A helical minibinder against an Lrp/AsnC family regulator

The starting design was a 63-residue minibinder that laid two helices against an Lrp/AsnC family transcriptional regulator from an unclassified Mucilaginibacter. All structures and changes in binding described here were computed, and none was measured.

Target sequence, possibly one domain of the protein: MINNKLDQTDYRILDLLQQDAWISHKAIAHAVNKSATAVNVRIRKLNEEGFIKCYKAIIDKKKIGRNLTGFVKVNLEKHTEVSLSSFMTEVIKLEEVMECYHITGDFDFLLRISINDMEEYRNVLMKKISNLPGIANFTSHFVIAEVKHETGFKFKGIGGG

Starting binder: MSKEEKIKRITRELREFIAYLRKAVRKFRESGDPEERRRLLFEIKIDIFAISFLREELRRVLQ

In silico complex, binder last:
């Protein structure tokens, strides 16, 4: 059982780190009116207890030539636990699949793929996606524009100002 | 990339994918193997999705 022991200072620290992971602990301490030592202890605990999963750079995909984003809706032939598990095991291995969700509704899985151009799209779908076990049908949609992509959480009730 | 350069790229890609589609359809009509026909139907769908997107991309550039 996971016990949530976060207080308001912890949420304020998380908020600051989400905005700028390079913020100094001294700047955080000033912002939350605590000693640098107290902030260091809190951040260590947030990391150790898994409230902070990792620190990663967010890369501008267009600047590295990843110009196309597609969503692929997948239906499987069978919905047995073995069939679902087999598909999930194999889809994880595909580097071009950035996200994969098992979802309710009219189809089984939603894949987000990231690719350079239309030829790569064709190759990935023909050689990789189509060979995933148990696929009955799929539909592709291309992203015309990324209207919003938010990575941070808004914490209610923390002071800002 | 200029408007002219974008149009040339999209038009080239359209011709390529139309050729892919025609080839896949021909192979599908000639095939009697159920597994090959299934793979060709996936290929046909992939090519159709690509052509649809490229036509939309072209339409947006010409506006």
């Amino acid at each position: 059982m996971i016990n949530n022991k976060l207080d308001q200072t912890d949420y304020r620290i998380l908020d600051l780190l989400q905005q700028d992971a390079w913020i100094s602990h001294k700047a955080i301490a000033h912002a939350v009116n605590k000693s640098a030592t107290a902030v260091n202890v809190r951040i260590r605990k947030l990391n150790e207890e898994g409230f902070i999963k990792c620190y990663k750079a967010i890369i501008d995909k267009k600047k590295i030539g990843r110009n196309l984003t597609g969503f692929v809706k997948v239906n499987l032939e069978k919905h047995t636990e073995v069939s679902l598990s087999s598909f999930m095991t194999e889809v994880i291995k595909l580097e071009e699949v950035m996200e994969c969700y098992h979802i309710t509704g009219d189809f089984d899985f939603l894949l987000r793929i990231s690719i350079n151009d239309m030829e790569e799209y064709r190759n990935v779908l023909m050689k990789k996606i189509s060979n995933l076990p148990g696929i009955a049908n799929f539909t592709s949609h291309f992203v015309i524009a990324e209207v919003k992509h938010e990575t941070g959480f808004k914490f209610k009730g923390i002071g800002g100002g | 990339m200029s408007k002219e350069e974008k149009i040339k790229r999209i038009t080239r890609e359209l011709r390529e994918f139309i050729a892919y589609l025609r080839k896949a359809v021909r192979k599908f009509r000639e095939s009697g193997d159920p597994e090959e026909r299934r793979r060709l139907l996936f290929e046909i769908k992939i090519d159709i999705f690509a052509i649809s997107f490229l036509r939309e991309e072209l339409r947006r550039v010409l506006q």

The binder's second helix made most of the contacts. F42, I46, A50 and F53 faced a largely hydrophobic surface formed by the target's helical M118, Y121, L125 and M126 and its strand residues L68, F138 and F142. Binder K45 and F49 lay along the target strand from N137 to S140, while R60 reached target I144. Binder E43 and D47 formed salt bridges with target R122, and R38 formed one with target E77. From the first helix, E13, F17 and Y20 rested on the target's M118, E119 and R122. Throughout, residues numbered 68 or higher belong to the target and the rest to the binder.

Candidate 1. Together, F17L, Y20Q and D47Y pushed predicted binding sharply downward from the starting design. All three original side chains had met target R122, the first-helix rings by packing and D47 through a salt bridge. The variant could not be placed reliably, so its contacts were unknown. Stripping both aromatic cover and a countercharge from the arginine was a plausible cause, though no single mutation could be blamed.

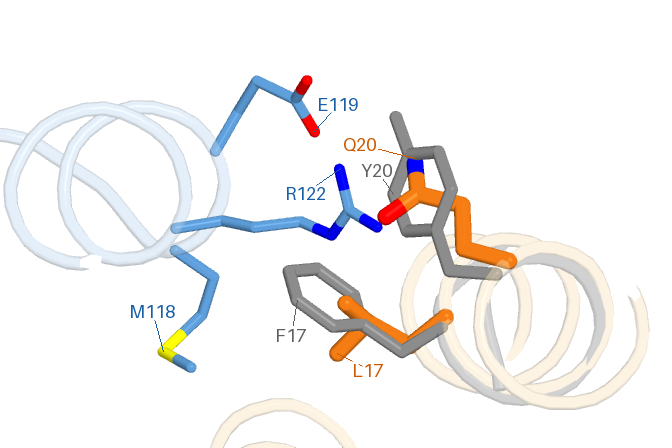
F17L and Y20Q near target M118, E119 and R122, with the variant laid onto the earlier pose; old side chains are gray, new ones orange and target residues blue. In every panel, a dashed line is a polar contact in that particular model; a bond that most other predictions lack is treated as absent in the text.

Candidate 2. For Y20V, K45L and L54F, the model expected binding to fall steeply. Y20 had hydrogen-bonded to target E119, and K45 to N137 and the backbone of F138, bonds that valine and leucine side chains cannot make. L54, which had only grazed target M118, became bulkier. No dependable arrangement of the complex emerged to show which change mattered.

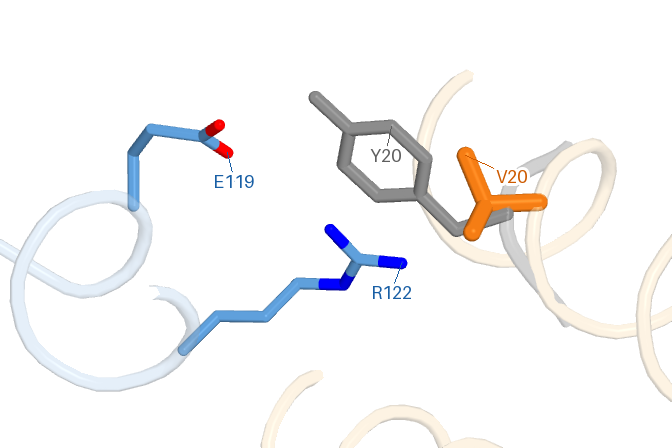
Y20V beside target E119 and R122.

Candidate 3. Predicted binding after E43R and F53L was much weaker. The first mutation put a positive charge where the second helix had paired with target R122. The second shrank the ring that had spanned target L68, M118 and F142. Repulsion and poorer hydrophobic filling were both reasonable inferences, but the variant's position was too uncertain to confirm either.

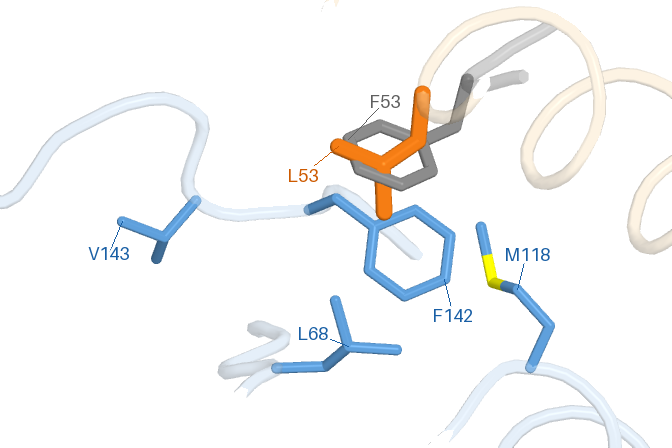
F53L among target L68, M118, F142 and V143.

Candidate 4. According to the prediction, the A50G variant bound the target better than the starting design. The alanine, in the middle of the second helix, had rested on target Y121, whereas glycine only brushed M118, Y121 and F142. Binder F49 lost touch with F138, but F17 now reached Y121, and the backbone of I46 gained a hydrogen bond to that tyrosine. Glycine usually costs helix stability, yet removing the methyl group apparently let Y121 settle closer against the binder. A50G was carried forward.

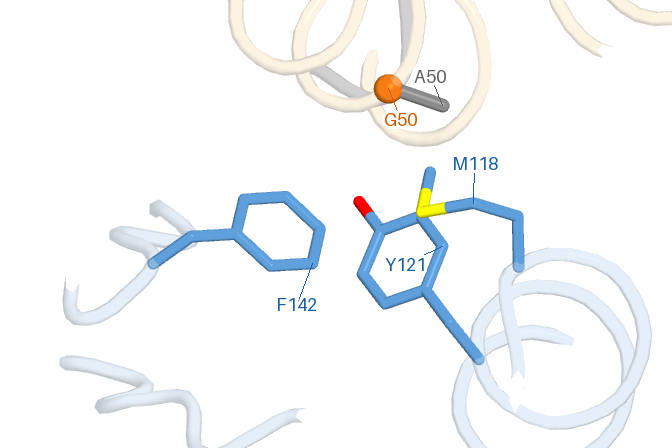
A50G facing target M118, Y121 and F142.

Candidate 5. Carrying E13I, I46G and F49S, the modelled complex appeared far less stable than that of the best design so far. I46 had been surrounded by target Y121, R122, L125, M126 and F138, and glycine kept only glancing contact there. S49 gave up the ring's packing on T139 and S140, and residue 13 shifted from M118 to E119. Binder F42 picked up L125 and M126, and R12 paired with E119, but these gains probably could not offset a hollowed-out center.

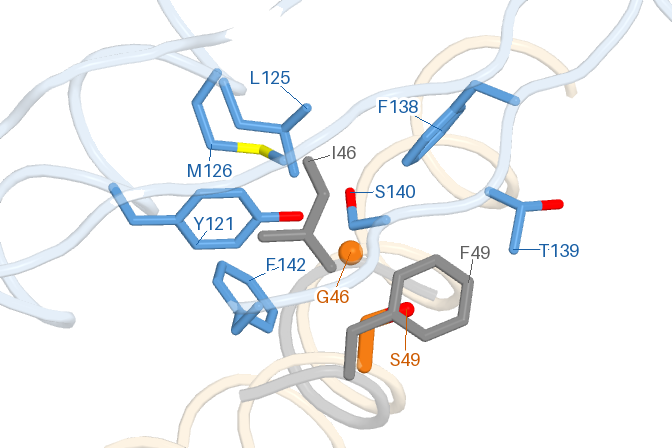
I46G and F49S opposite target Y121, L125, M126 and the strand around F138 and S140.

Candidate 6. I46L and L54F were tried next, and binding dropped heavily, per the model. Leucine matches isoleucine in size but branches farther from the backbone, which might have fitted poorly between target Y121, L125 and F138. Phenylalanine might equally have crowded M118, against which L54 now lay. With no trustworthy pose, the two possibilities could not be separated.

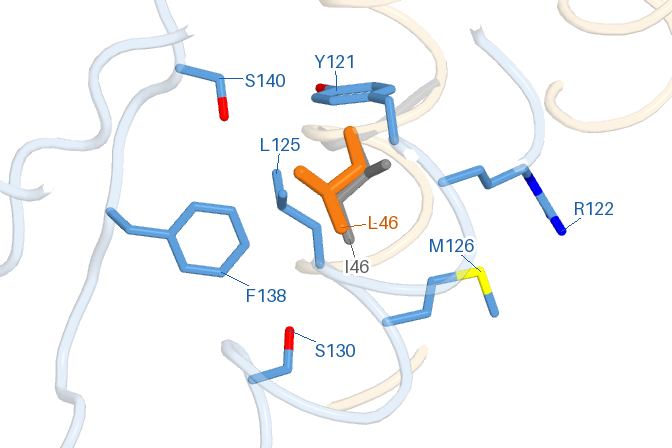
I46L near target Y121, R122, L125, M126 and F138, with the variant laid onto the earlier pose.

Candidate 7. In combination, R38K, K45Q and F49D pushed predicted binding upward. On the second helix, K38 formed a salt bridge with target E77, where R38 had at this stage bonded to the backbone of I135. Q45 exchanged the lysine's hydrogen bonds for packing on T139. D49 kept the ring's contacts with T139 and S140 and added a hydrogen bond to the S140 backbone, suggesting that this strand offered polar groups a phenyl ring could not use. Elsewhere, binder R39 bonded to target N131, E16 no longer sat near the like-charged E119, and Y20 lost its bond to E119. The gain belonged to the set, and all three mutations were kept.

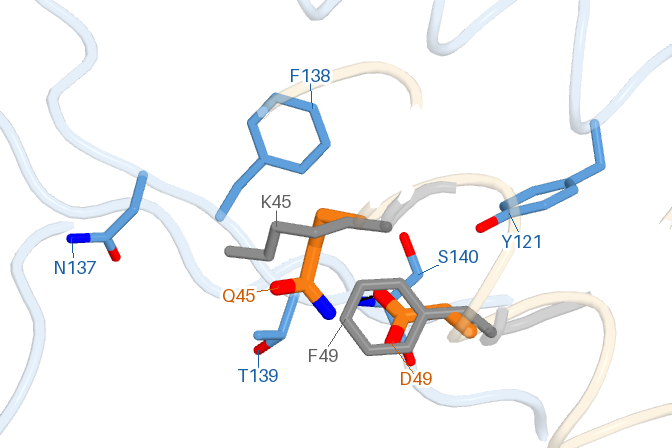
F49D and K45Q along target N137, F138, T139 and S140, with Y121 nearby.

Candidate 8. For K8A, the model expected binding to hold about level. This first-helix position had no lasting contact with the target as either lysine or alanine, which probably explained the indifference. The mutation was not retained.

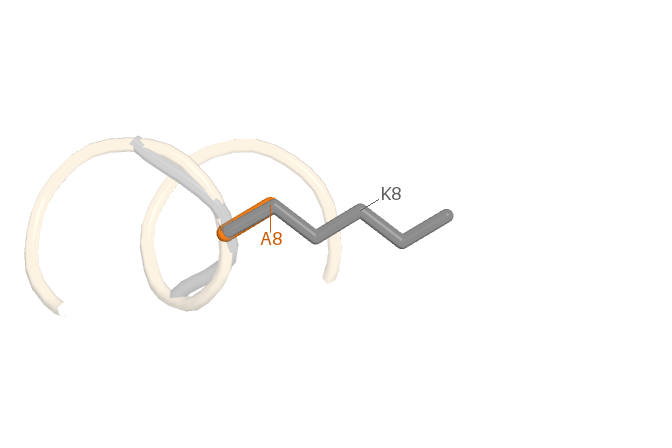
K8A, with no target residue close enough to be drawn.

Candidate 9. Predicted binding after F17Y, F42L and Q45Y was far weaker. Y17 hydrogen-bonded to the backbone of target M118 but left Y121, and the bond from the I46 backbone to Y121 vanished too. L42 held only F138, where phenylalanine had also covered S130 and I135. Y45 stayed on T139 and bonded to the S140 backbone, while the K38 salt bridge and the R39 hydrogen bond were lost. The new hydroxyl bonds seemed a poor exchange for the fit they accompanied.

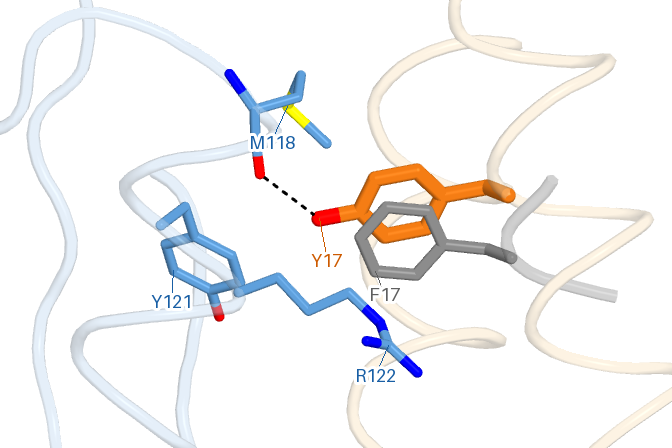
F17Y beside target M118, Y121 and R122.

Candidate 10. According to the prediction, the variant with E43Q, I46W and L54F bound much worse than the best design so far. Glutamine removed a charge that had paired with target R122, tryptophan demanded far more room at the center of the interface, and phenylalanine again enlarged the contact with M118. Crowding was a likely contributor, but the model found no convincing placement in which to check it.

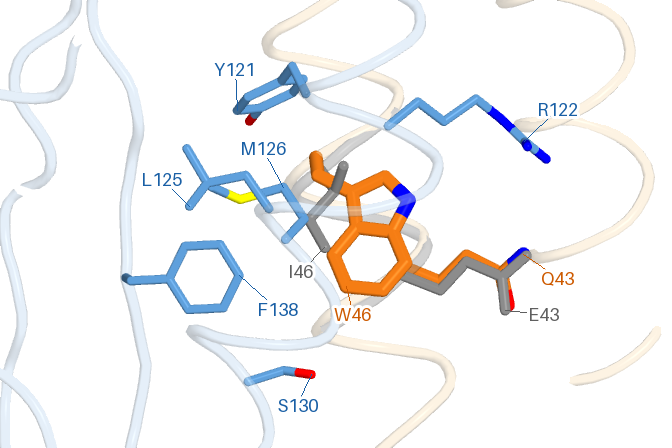
I46W and E43Q opposite target Y121, R122, L125, M126, S130 and F138.

Candidate 11. Carrying F28Y and E57M, the modelled complex appeared more stable than that of the best design so far. Residue 28, on the first helix, made no regular target contact before or after. E57, late in the second helix, had made none either, but methionine packed against target I144. Binder K38 also gained a hydrogen bond to the I135 backbone. A flexible, nonpolar chain meeting an isoleucine offered the simplest explanation, although E57M was never tested alone. Both mutations were carried forward.

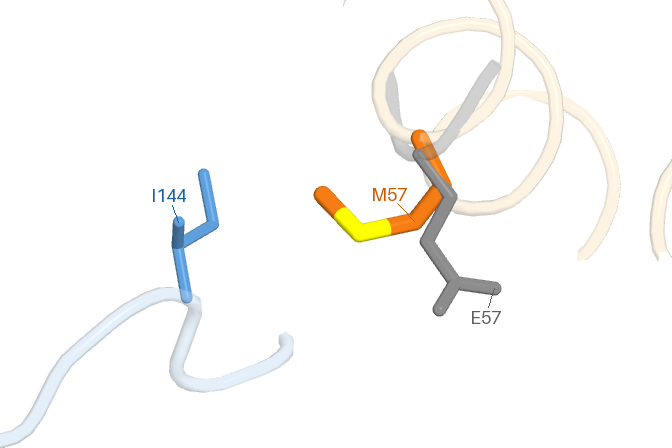
E57M next to target I144.

Candidate 12. F42D, I46V and D47Q were tried, and binding dropped markedly, per the model. V46 preserved the isoleucine's partners. D42 hydrogen-bonded to target S130 and still touched F138, but abandoned I135 and A136, placing a charge beside a hydrophobic patch. Q47 merely lay against R122, and the salt bridge from E43 disappeared as well. These losses around residues 42 and 47 seemed likelier causes than the valine.

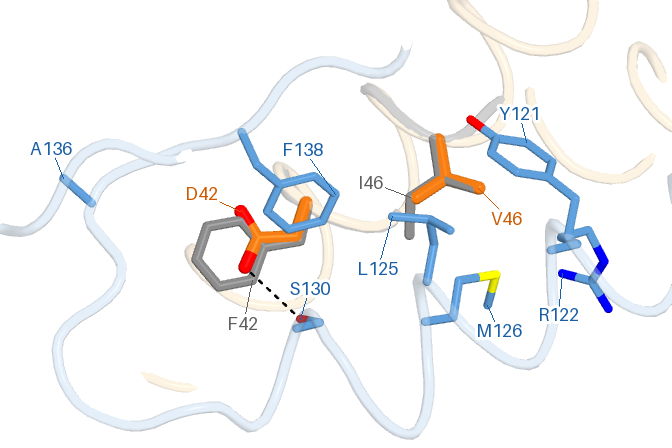
I46V and F42D facing target Y121, R122, L125, M126, S130, A136 and F138.

Candidate 13. As a set, F17Y, L54T and E56D pushed predicted binding far downward. As in candidate 9, Y17 bonded to the backbone of target M118 and left Y121, while the I46 backbone lost its bond to Y121. The repetition suggested that the added hydroxyl disturbed this region. On the second helix, however, T54 also let go of M118, and the shorter D56 no longer reached I144.

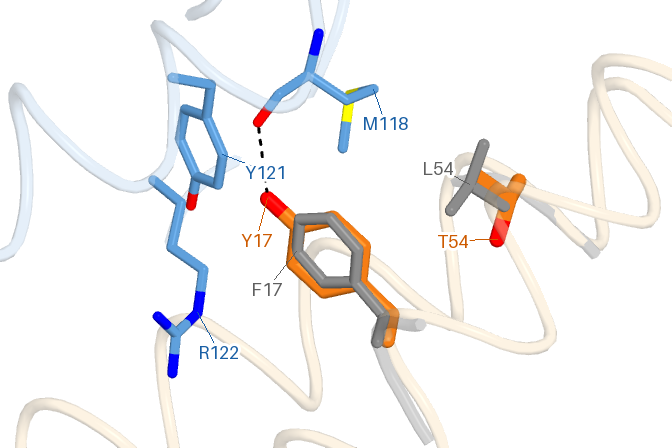
F17Y and L54T around target M118, Y121 and R122.

Candidate 14. For D47R and E56D, the model expected binding to fall a long way. R47 turned a salt bridge with target R122 into a close encounter between positive charges. That arginine also lost its contacts with binder E43 and Y20, and E13 parted from M118. Charge reversal probably drove much of the decline, though D56 again fell short of I144.

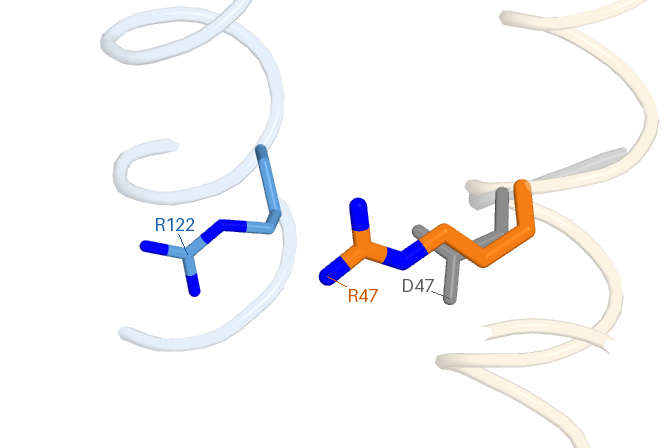
D47R beside target R122.

Candidate 15. Predicted binding after D49E alone was much weaker. Glutamate kept the hydrogen bond to the backbone of target S140, added one to its side chain and touched T139. Yet K38 lost its bond to the I135 backbone, Q45 left T139, and the I46 backbone lost its bond to Y121. One extra methylene apparently shifted the second helix, so richer local contacts came at the expense of the wider fit.

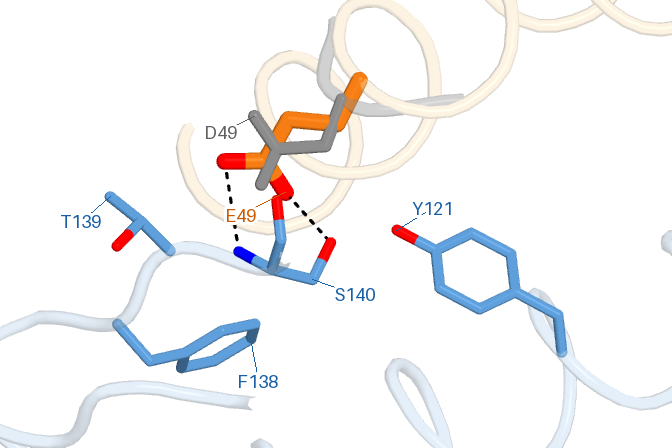
D49E near target Y121, F138, T139 and S140.

Candidate 16. According to the prediction, the Y20F variant bound about as well as the best design so far. Either ring packed on target R122 from the first helix. The tyrosine's hydrogen bond to E119 had already gone in candidate 7, so its hydroxyl seemed dispensable. Y20 remained in place.

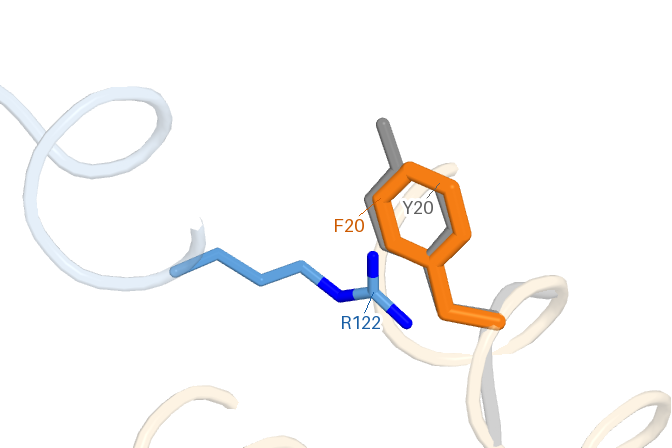
Y20F against target R122.

The best design overall was candidate 11, which combined F28Y, R38K, K45Q, F49D, A50G and E57M. It was predicted to bind far better than the starting design, and its interface was modelled with confidence.

Final binder: MSKEEKIKRITRELREFIAYLRKAVRKYRESGDPEERKRLLFEIQIDIDGISFLREMLRRVLQ

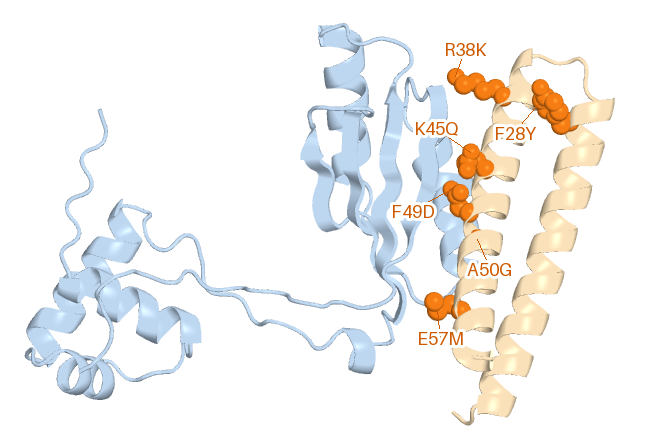
The whole final complex, with the target pale blue, the binder pale orange and the side chains that differ from the start as orange spheres.

For this target, the predictions favored a closely fitted hydrophobic core on the binder: isoleucine at 46, phenylalanines at 17, 42 and 53, and leucine at 54. Glycine at 50 was preferred to alanine, apparently making room for target Y121. Around the core, they favored acidic residues at 43 and 47 for target R122, with an aromatic ring at 20 against the same arginine. The target's strand was best served by aspartate at 49, accompanied by glutamine at 45 and by lysine at 38 for E77. Methionine at 57 and glutamate at 56 extended the contact to target I144.

The predictions disfavored positive or neutral replacements for the acids facing R122, smaller or polar substitutes for the core phenylalanines, and changes of size or shape at 46 and 54. Those cautions came from combined mutations and remained inferences. The one isolated warning was to keep the acid at 49 short, since glutamate made more hydrogen bonds there and still greatly weakened predicted binding.